# Design review: a nanobody against the UvrC GIY-YIG domain

The surface covered by this nanobody lay on the GIY-YIG domain of UvrABC system protein C from Synechococcus sp. It combined strands bearing charged and hydrophobic side chains with neighbouring loops and helices. The structures and binding outcomes described here were all computed, not measured.

Target sequence: AEPGCYLMRDGDDRILYVGKSKTLRSRVRSYFRSRHDLSPRIRLMTRQVCEIEFIVTDSEAEALALESNLIKNHQPHFNV

Starting nanobody (VHH, 122 residues): DVQLVESGGGLVQAGGSLRLSCAASGFTISNYNMYWGRQAPGKGREWVSGISGQIDYYAYASSVKGRFTISRDNAKNTLYLQMNNLKPEDTALYYCARKKLPVSSSRGYRYWGQGTQVTVSS

A model of the two together, with the target as the first chain:
């Protein structure tokens, strides 16, 4: 298990989405496993993804704090 | 000292193939997100293809999908771009880049090679 945050960027290096997970690799792979499992908004997002970054944290609490800071600072288009 | 050195460019006829290499030193390429970009005369830089190394996520610009293949050889610390079915519009200076892992900048690109010229004649 690898708690932390993941960031999805487009080809212009814009951050499209920030998420948090206890299991980073499994969570991120689920976005690309099957398209019929995804909402139309998420499908629109995944078509734009050119790069995926992980930031591993020491704990879920740190991952939550990091996620909040990243969303606040970058206001990614696909985060609510 | 981080360094990226591209090679393998040249003049090729349309429909031909080239394999570009990007030899990396000063870091281990499997630990980083890596990509190829290109710049045609009079145009801005265009992202071409990337590997997000921690997840083995491979992505391609729509203009090259199906024709180009990104790969790496971790033992040689080298990134590759296999370019097939080349078209005149692929003519550009091709460069590789390493992404900075910390998420401090929306523009993200920290290290670039000098590039290798690819020229596709009709």
């Amino acid at each position: 298990a690898e708690p932390g945050c993941y960031l999805m960027r487009d080809g212009d290096d814009r951050i499209l989405y920030v998420g948090k997970s206890k299991t980073l690799r499994s969570r991120v792979r689920s976005y690309f496993r099957s398209r019929h499992d995804l909402s139309p908004r998420i499908r629109l997002m995944t078509r734009q993804v050119c790069e995926i970054e992980f930031i591993v944290t020491d704990s879920e609490a740190e991952a939550l704090a990091l996620e909040s800071n990243l969303i606040k600072n970058h206001q990614p288009h696909f985060n609510v | 000292d981080v360094q990226l050195v591209e090679s393998g460019g040249g003049l090729v006829q349309a429909g031909g193939s080239l394999r570009l290499s990007c030899a990396a030193s000063g870091f281990t390429i499997s630990n980083y997100n890596m990509y190829w970009g290109r710049q045609a005369p009079g145009k801005g830089r265009e992202w071409v293809s990337g590997i997000s190394g921690q997840i083995d996520y491979y992505a391609y610009a729509s203009s090259v999908k199906g024709r180009f293949t990104i790969s790496r050889d971790n033992a040689k610390n080298t990134l590759y771009l296999q370019m097939n079915n080349l078209k005149p519009e692929d003519t550009a200076l091709y460069y590789c880049a390493r992404k900075k892992l910390p998420v401090s900048s929306s523009r993200g690109y920290r290290y670039w090679g000098q590039g290798t010229q690819v020229t596709v004649s009709s």

Numbering is sequential along each chain and follows no antibody scheme. Each step applied one or more swaps to the working design, meaning the best variant up to that point, and was compared with it.

## 1. Q54V/K99R

Binder Q54, in CDR2, lay against target F54 and hydrogen-bonded through its backbone to target R25. Binder K99, in CDR3, formed salt bridges with target D13 and E51, close to the like charge of target R9. The variant was likely a poorer binder than the starting design, which was kept. No reliable pose emerged, and the loss could not be assigned to either swap.

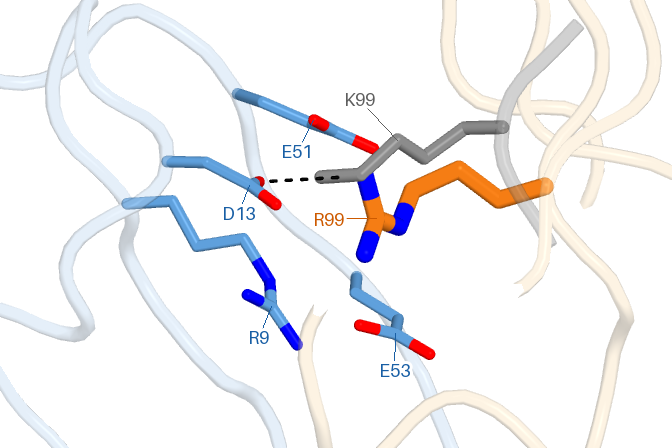
K99R beside target R9, D13, E51 and E53, with the old side chain gray, the new one orange and target residues blue. Each close-up shows one of several predicted models, with close polar atoms joined by dashes; a bond that most other predictions lack is treated as absent in the text.

## 2. S52V/I55W

In CDR2, binder S52 touched target I52 and hydrogen-bonded to its backbone, while binder I55 rested on target R25, V28, R29 and F54. Predicted engagement with the target faded sharply, and the pair was dropped. The variant could not be placed with confidence. Valine lacks serine's hydroxyl and tryptophan is much larger than isoleucine, so a lost hydrogen bond or crowding could have been responsible.

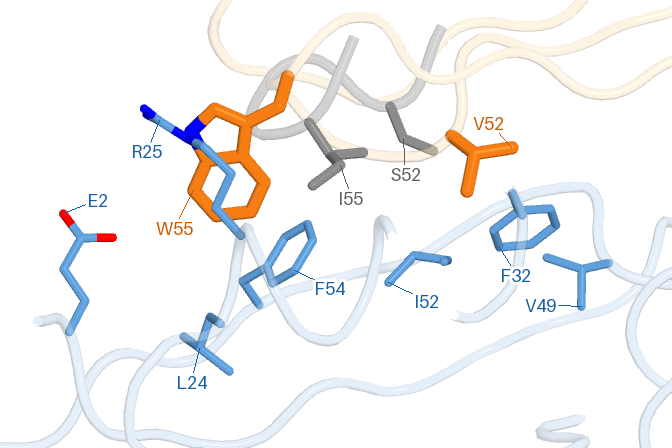
S52V and I55W with target R25, F32, V49, I52 and F54.

## 3. Y109N

Binder Y109, in CDR3, had no lasting contact with the target. The swap was predicted to strengthen binding, and it entered the working design. N109 made no persistent contact either, so direct interactions did not explain the gain. An effect on the shape of the loop was one possibility.

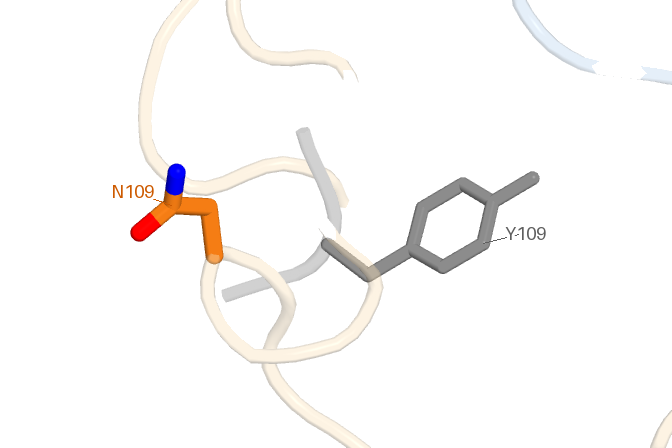
Y109N, with the old binder overlaid on the new pose and no target residue near enough to draw.

## 4. N33K/A59W

Binder N33, in CDR1, hydrogen-bonded to target E51 and the backbone of target I52. Binder A59, in CDR2, sat against target C50. The variant was expected to bind far less tightly than the working design and was set aside. Its position on the target was uncertain. Although lysine complements glutamate in charge, it may have been too long to reproduce asparagine's bonds, and tryptophan may not have fitted alanine's space.

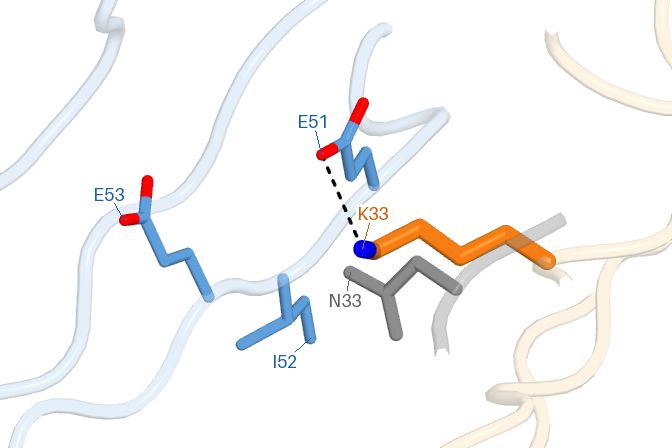
N33K with target E51, I52 and E53.

## 5. Y32S

Binder Y32, in CDR1, did not consistently touch the target. The computed outcome was a large loss of binding, so tyrosine stayed. There was no dependable pose, and the contacts offered no explanation. In this sequence context, the ring may have helped support the loop carrying binder N33.

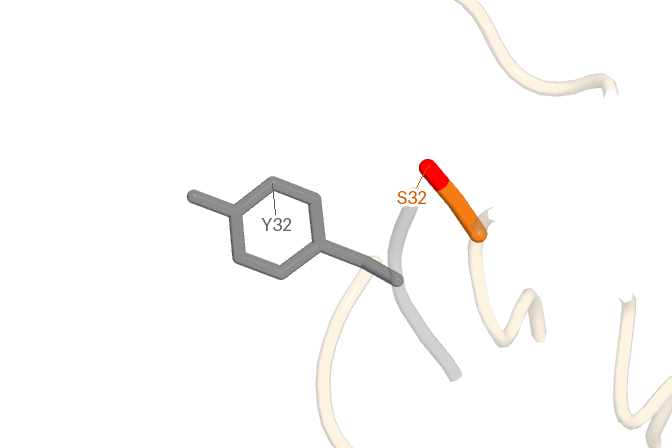
Y32S, with no target residue close enough to show.

## 6. I55Q/K99H

In the working design, binder I55 contacted target V28, R29 and F54, and binder K99 paired with target D13, E51 and now E53. The variant was expected to bind much more weakly and was not kept. No convincing complex was obtained. Glutamine would put a polar amide on a partly hydrophobic patch, while the shorter, mostly neutral histidine would probably serve the acidic cluster poorly.

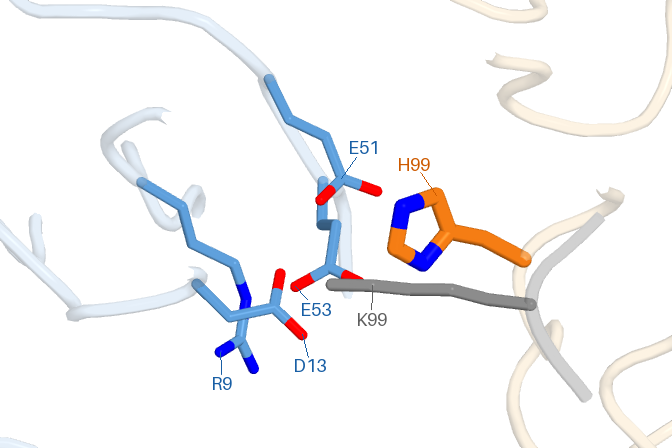
K99H overlaid on the earlier pose, with target R9, D13, E51 and E53.

## 7. Q54Y/K99Y/L101F

Binder Q54 hydrogen-bonded to target R25 through both backbone and side chain, K99 held the target's acidic cluster, and L101 in CDR3 had no regular partner. The aromatic trio likely made a far poorer binder and was discarded. The binding mode was unresolved. Losing the positive charge at position 99 was a plausible cause, though it could not be separated from the other swaps.

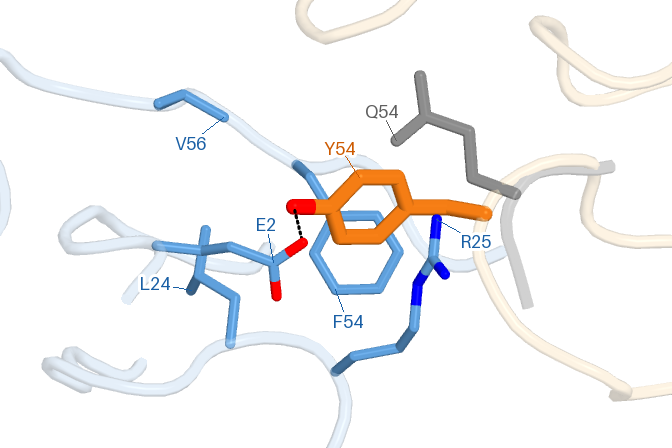
Q54Y with target E2, L24, R25, F54 and V56.

## 8. I55W/A59F/K99Y

Binder I55 lay on target V28, R29 and F54, A59 met target C50, and K99 bridged to the target's acidic cluster. Engagement likely fell away steeply, leaving the working design unchanged. Again, no trustworthy pose was found. Bulky rings at occupied packing sites and the removal of a complementary charge could each have contributed.

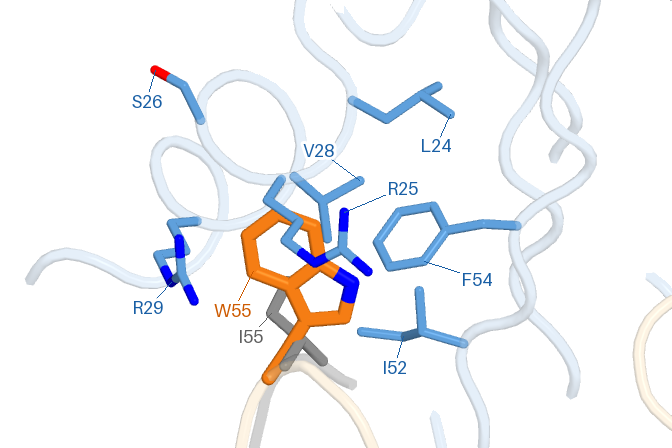
I55W overlaid on the earlier pose, with target R25, V28, R29, I52 and F54.

## 9. V103A

Binder V103, in CDR3, only grazed target R9, E53 and I55. The swap left predicted binding about as it was, and valine was retained. A103 hydrogen-bonded through its backbone to target R9 and E53. Such bonds need no particular side chain, and valine's contacts were slight at this stage, which may explain why trimming it mattered little.

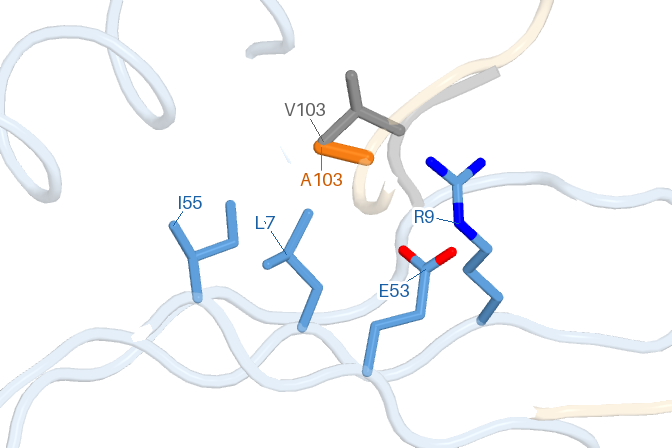
V103A with target L7, R9, E53 and I55.

## 10. Q54E/S104N

Binder Q54 bonded to target R25 and leaned on target F54, while S104 in CDR3 brushed target R9. The variant was predicted to bind less tightly and was not carried forward.

E54 kept the backbone bond and the packing, and formed a salt bridge with target R25. Binder I55 added contacts with target R25 and I52, whereas N104 had no stable partner. These contacts did not account for the loss. An exposed salt bridge often gains little, because both charges must give up favourable interactions with water.

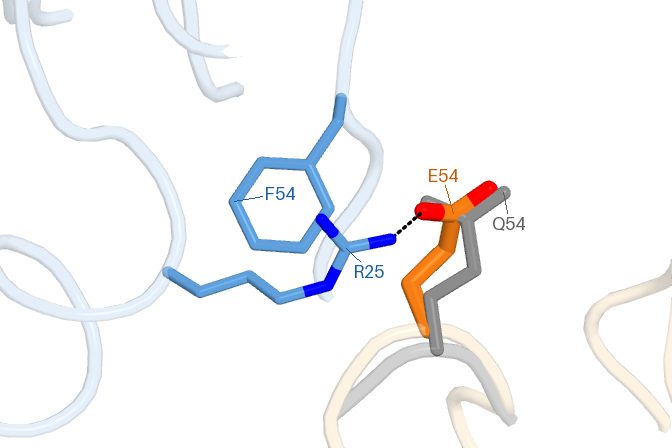
Q54E with target R25 and F54.

## 11. I55L/Y57F

Binder I55 touched target V28, R29 and F54. Binder Y57, also in CDR2, nestled among target F32, V49, C50 and I52 and hydrogen-bonded to the V49 backbone. The modelled outcome was a loss of binding, and both swaps were rejected.

F57 preserved the ring contacts but lacked the hydrogen bond. L55 touched target R25, I52 and F54, giving up V28 and R29, and binder S52 no longer packed against target I52. Either the missing hydroxyl or leucine's different branching could have been the cost.

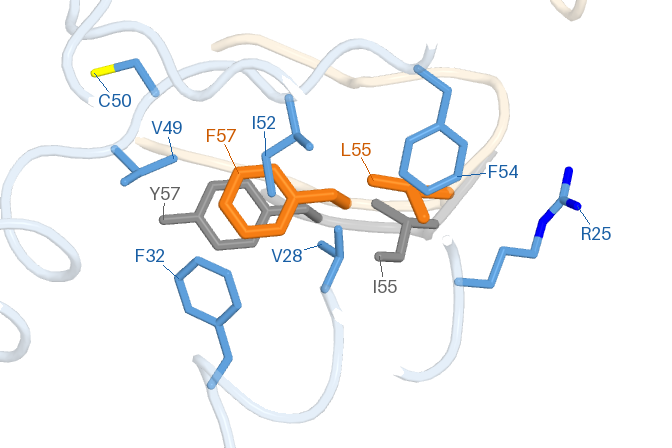
I55L and Y57F with target R25, V28, F32, V49, I52 and F54.

## 12. N33Y/K99R

Binder N33 bonded to target E51 and the I52 backbone, and binder K99 paired with target D13, E51 and E53. The variant was expected to bind far more weakly, so the working design stood. It had no well-defined placement. Since arginine preserved the charge, replacing a compact amide with a large ring seemed the likelier problem, but this step did not isolate it.

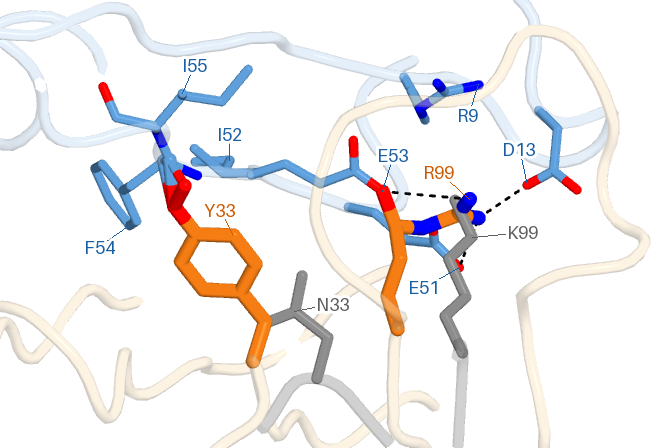
N33Y and K99R with target R9, D13, E51, I52 and E53.

## 13. Y32S/G53W/L101E

Binder Y32, G53 and L101, one in each CDR, all lacked sustained contact with the target. The triple swap likely made a better binder and became the working design.

S32 and W53 still had no steady partners, and E101 only skimmed target E53. Binder I55 gained contact with target R25, while binder Y57 lost contact with target C50. These small changes did not clearly explain the gain. Y32S alone had been strongly unfavourable in step 5, so its effect apparently depended on its companions, perhaps through loop conformation.

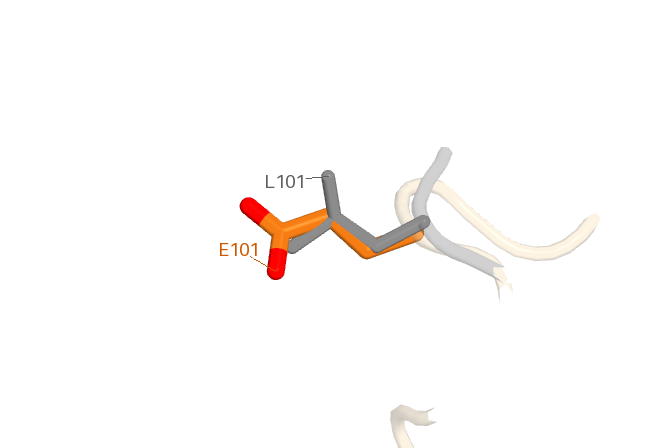
L101E, with no target residue within drawing distance.

## 14. S52K/P102N

Binder S52 hydrogen-bonded to the backbone of target I52, and the backbone of binder P102, in CDR3, bonded to target R9. Predicted engagement dropped greatly, and neither swap was kept. The complex could not be modelled reliably. Lysine may have been too long for serine's site, and removing proline may have loosened CDR3.

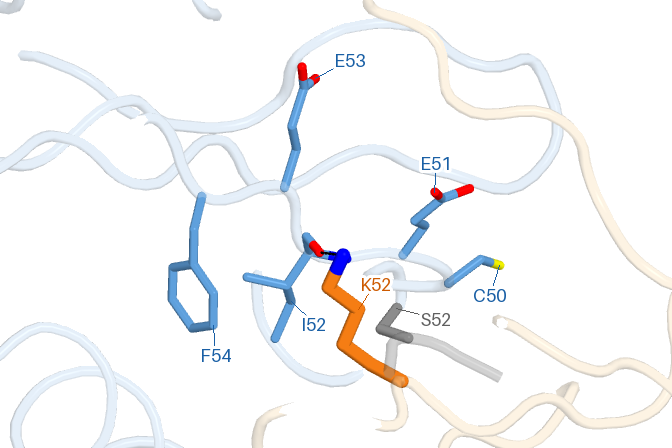
S52K with target C50, E51, I52, E53 and F54.

## 15. K99R/S104K

Binder K99 formed salt bridges with target D13, E51 and E53, while binder S104 lightly touched target R9 and D13. Together the swaps strengthened computed binding, and both joined the working design.

R99 kept the salt bridges and the packing against target E53, and also lay against target R9 despite their like charges. K104 remained marginal to the interface. Binder V103 gained a backbone bond to target E53 and contact with target L70, and binder Q54 regained its backbone bond to target R25.

Arginine's flat, charged group can span carboxylates and stack on another arginine, and K104 added positive charge near target D13. Either could have helped. The result also suggested that the losses in steps 1 and 12 arose from the accompanying swaps or the earlier background.

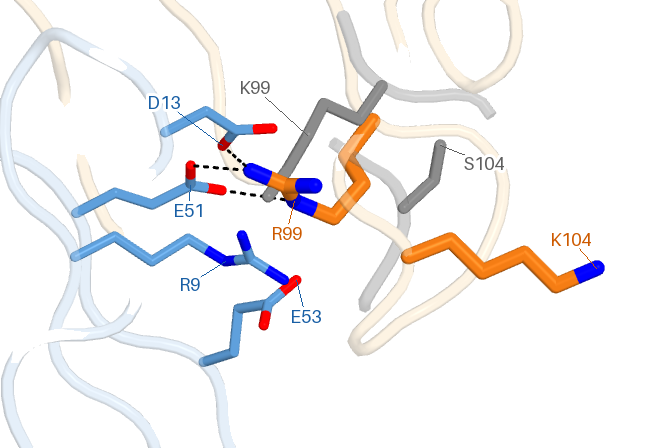
K99R and S104K with target R9, D13, E51 and E53.

## 16. S52L/A59F

Binder S52 bonded to the backbone of target I52, and binder A59 rested on target C50. The variant was predicted to bind far less tightly and was dropped.

L52 contacted target C50, E51 and I52 without the hydrogen bond, and F59 stayed on C50. The binder shifted: its I55 reached target F32, but its N33 lost the bond to target I52 and the packing on E51, and its framework residue W47 left target C50. The larger side chains probably pushed the binder out of its close fit along the strand.

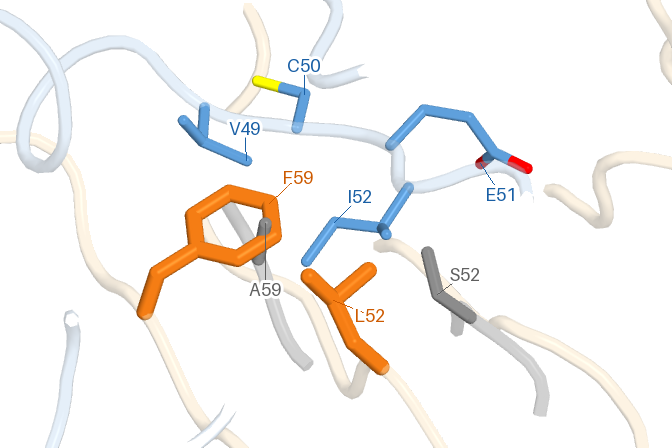
S52L and A59F with target V49, C50, E51 and I52.

## 17. Y57T/P102H/V103L

Binder Y57 lay among target F32, V49 and I52, and binder P102 now just grazed target E53 and I55. Binder V103 was seated against target L7, I55, L70 and H74, with backbone bonds to R9 and E53. The predicted outcome was a large loss of binding, and the working design was retained. No credible pose was available. Threonine could not match tyrosine's reach, and the CDR3 swaps may have disturbed the fit around position 103.

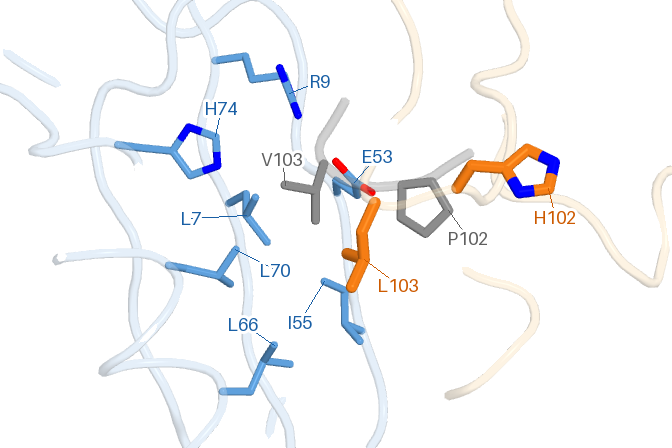
P102H and V103L with target L7, R9, E53, I55, L70 and H74.

## 18. S52E

Binder S52 still sat against target I52, bonded to its backbone. With glutamate there, the variant was expected to bind much more weakly and was rejected. Its pose was uncertain, but the single swap tied the loss to this position. Glutamate was probably too large for the site and may also have been repelled by target E51.

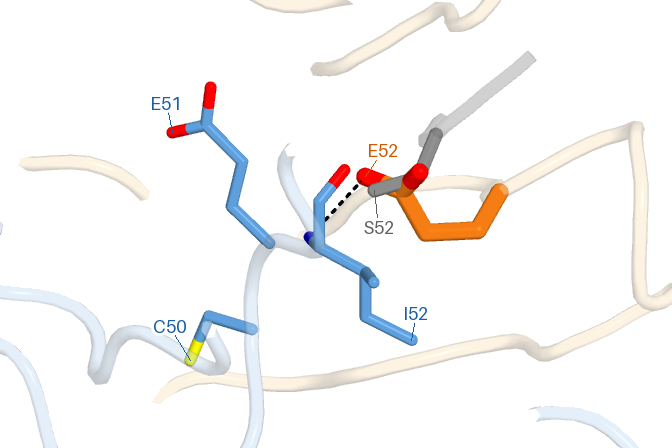
S52E with target C50, E51 and I52.

## The final design and what the target wants

The best design was the one from step 15, carrying Y32S/G53W/K99R/L101E/S104K/Y109N. It was predicted to bind far better than the start, and its interface was modelled with confidence.

Final sequence: DVQLVESGGGLVQAGGSLRLSCAASGFTISNSNMYWGRQAPGKGREWVSGISWQIDYYAYASSVKGRFTISRDNAKNTLYLQMNNLKPEDTALYYCARRKEPVKSSRGNRYWGQGTQVTVSS

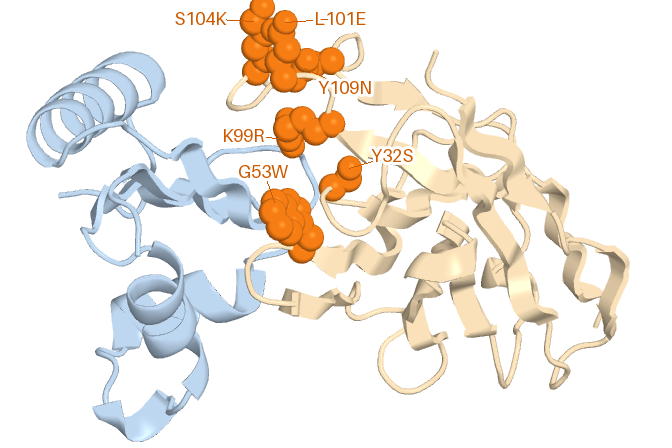
The final complex, with the target pale blue, the binder pale orange and side chains that differ from the start as orange spheres.

The predictions favoured compact polar side chains along the target strand around I52, where binder N33 and S52 hydrogen-bonded to the backbone. Every variant that replaced S52 fared far worse, although only S52E was tested alone. Nearby, the small binder A59 and framework W47 covered target C50.

On the adjoining patch, the favoured design set the branched binder I55 against target R25, V28, R29 and F54, with binder Q54 alongside. Binder Y57 supplied both a ring for target F32, V49 and I52 and a hydroxyl for the V49 backbone.

For target D13, E51 and E53, the predictions favoured a positive charge at binder position 99, best as arginine accompanied by K104. Binder R110 also paired with target D13, and binder S105 bonded to target R9 and the D13 backbone. Binder V103 combined backbone bonds with hydrophobic packing, though alanine had done about as well in an earlier background.

The predictions argued against bulk at binder positions 33, 52, 55 and 59, removal of the Y57 hydroxyl, and loss of charge at 99, mostly on the evidence of combined swaps. Binder positions 32 and 109 mattered without steady target contact, so swaps outside the interface are best judged in the sequence that will carry them.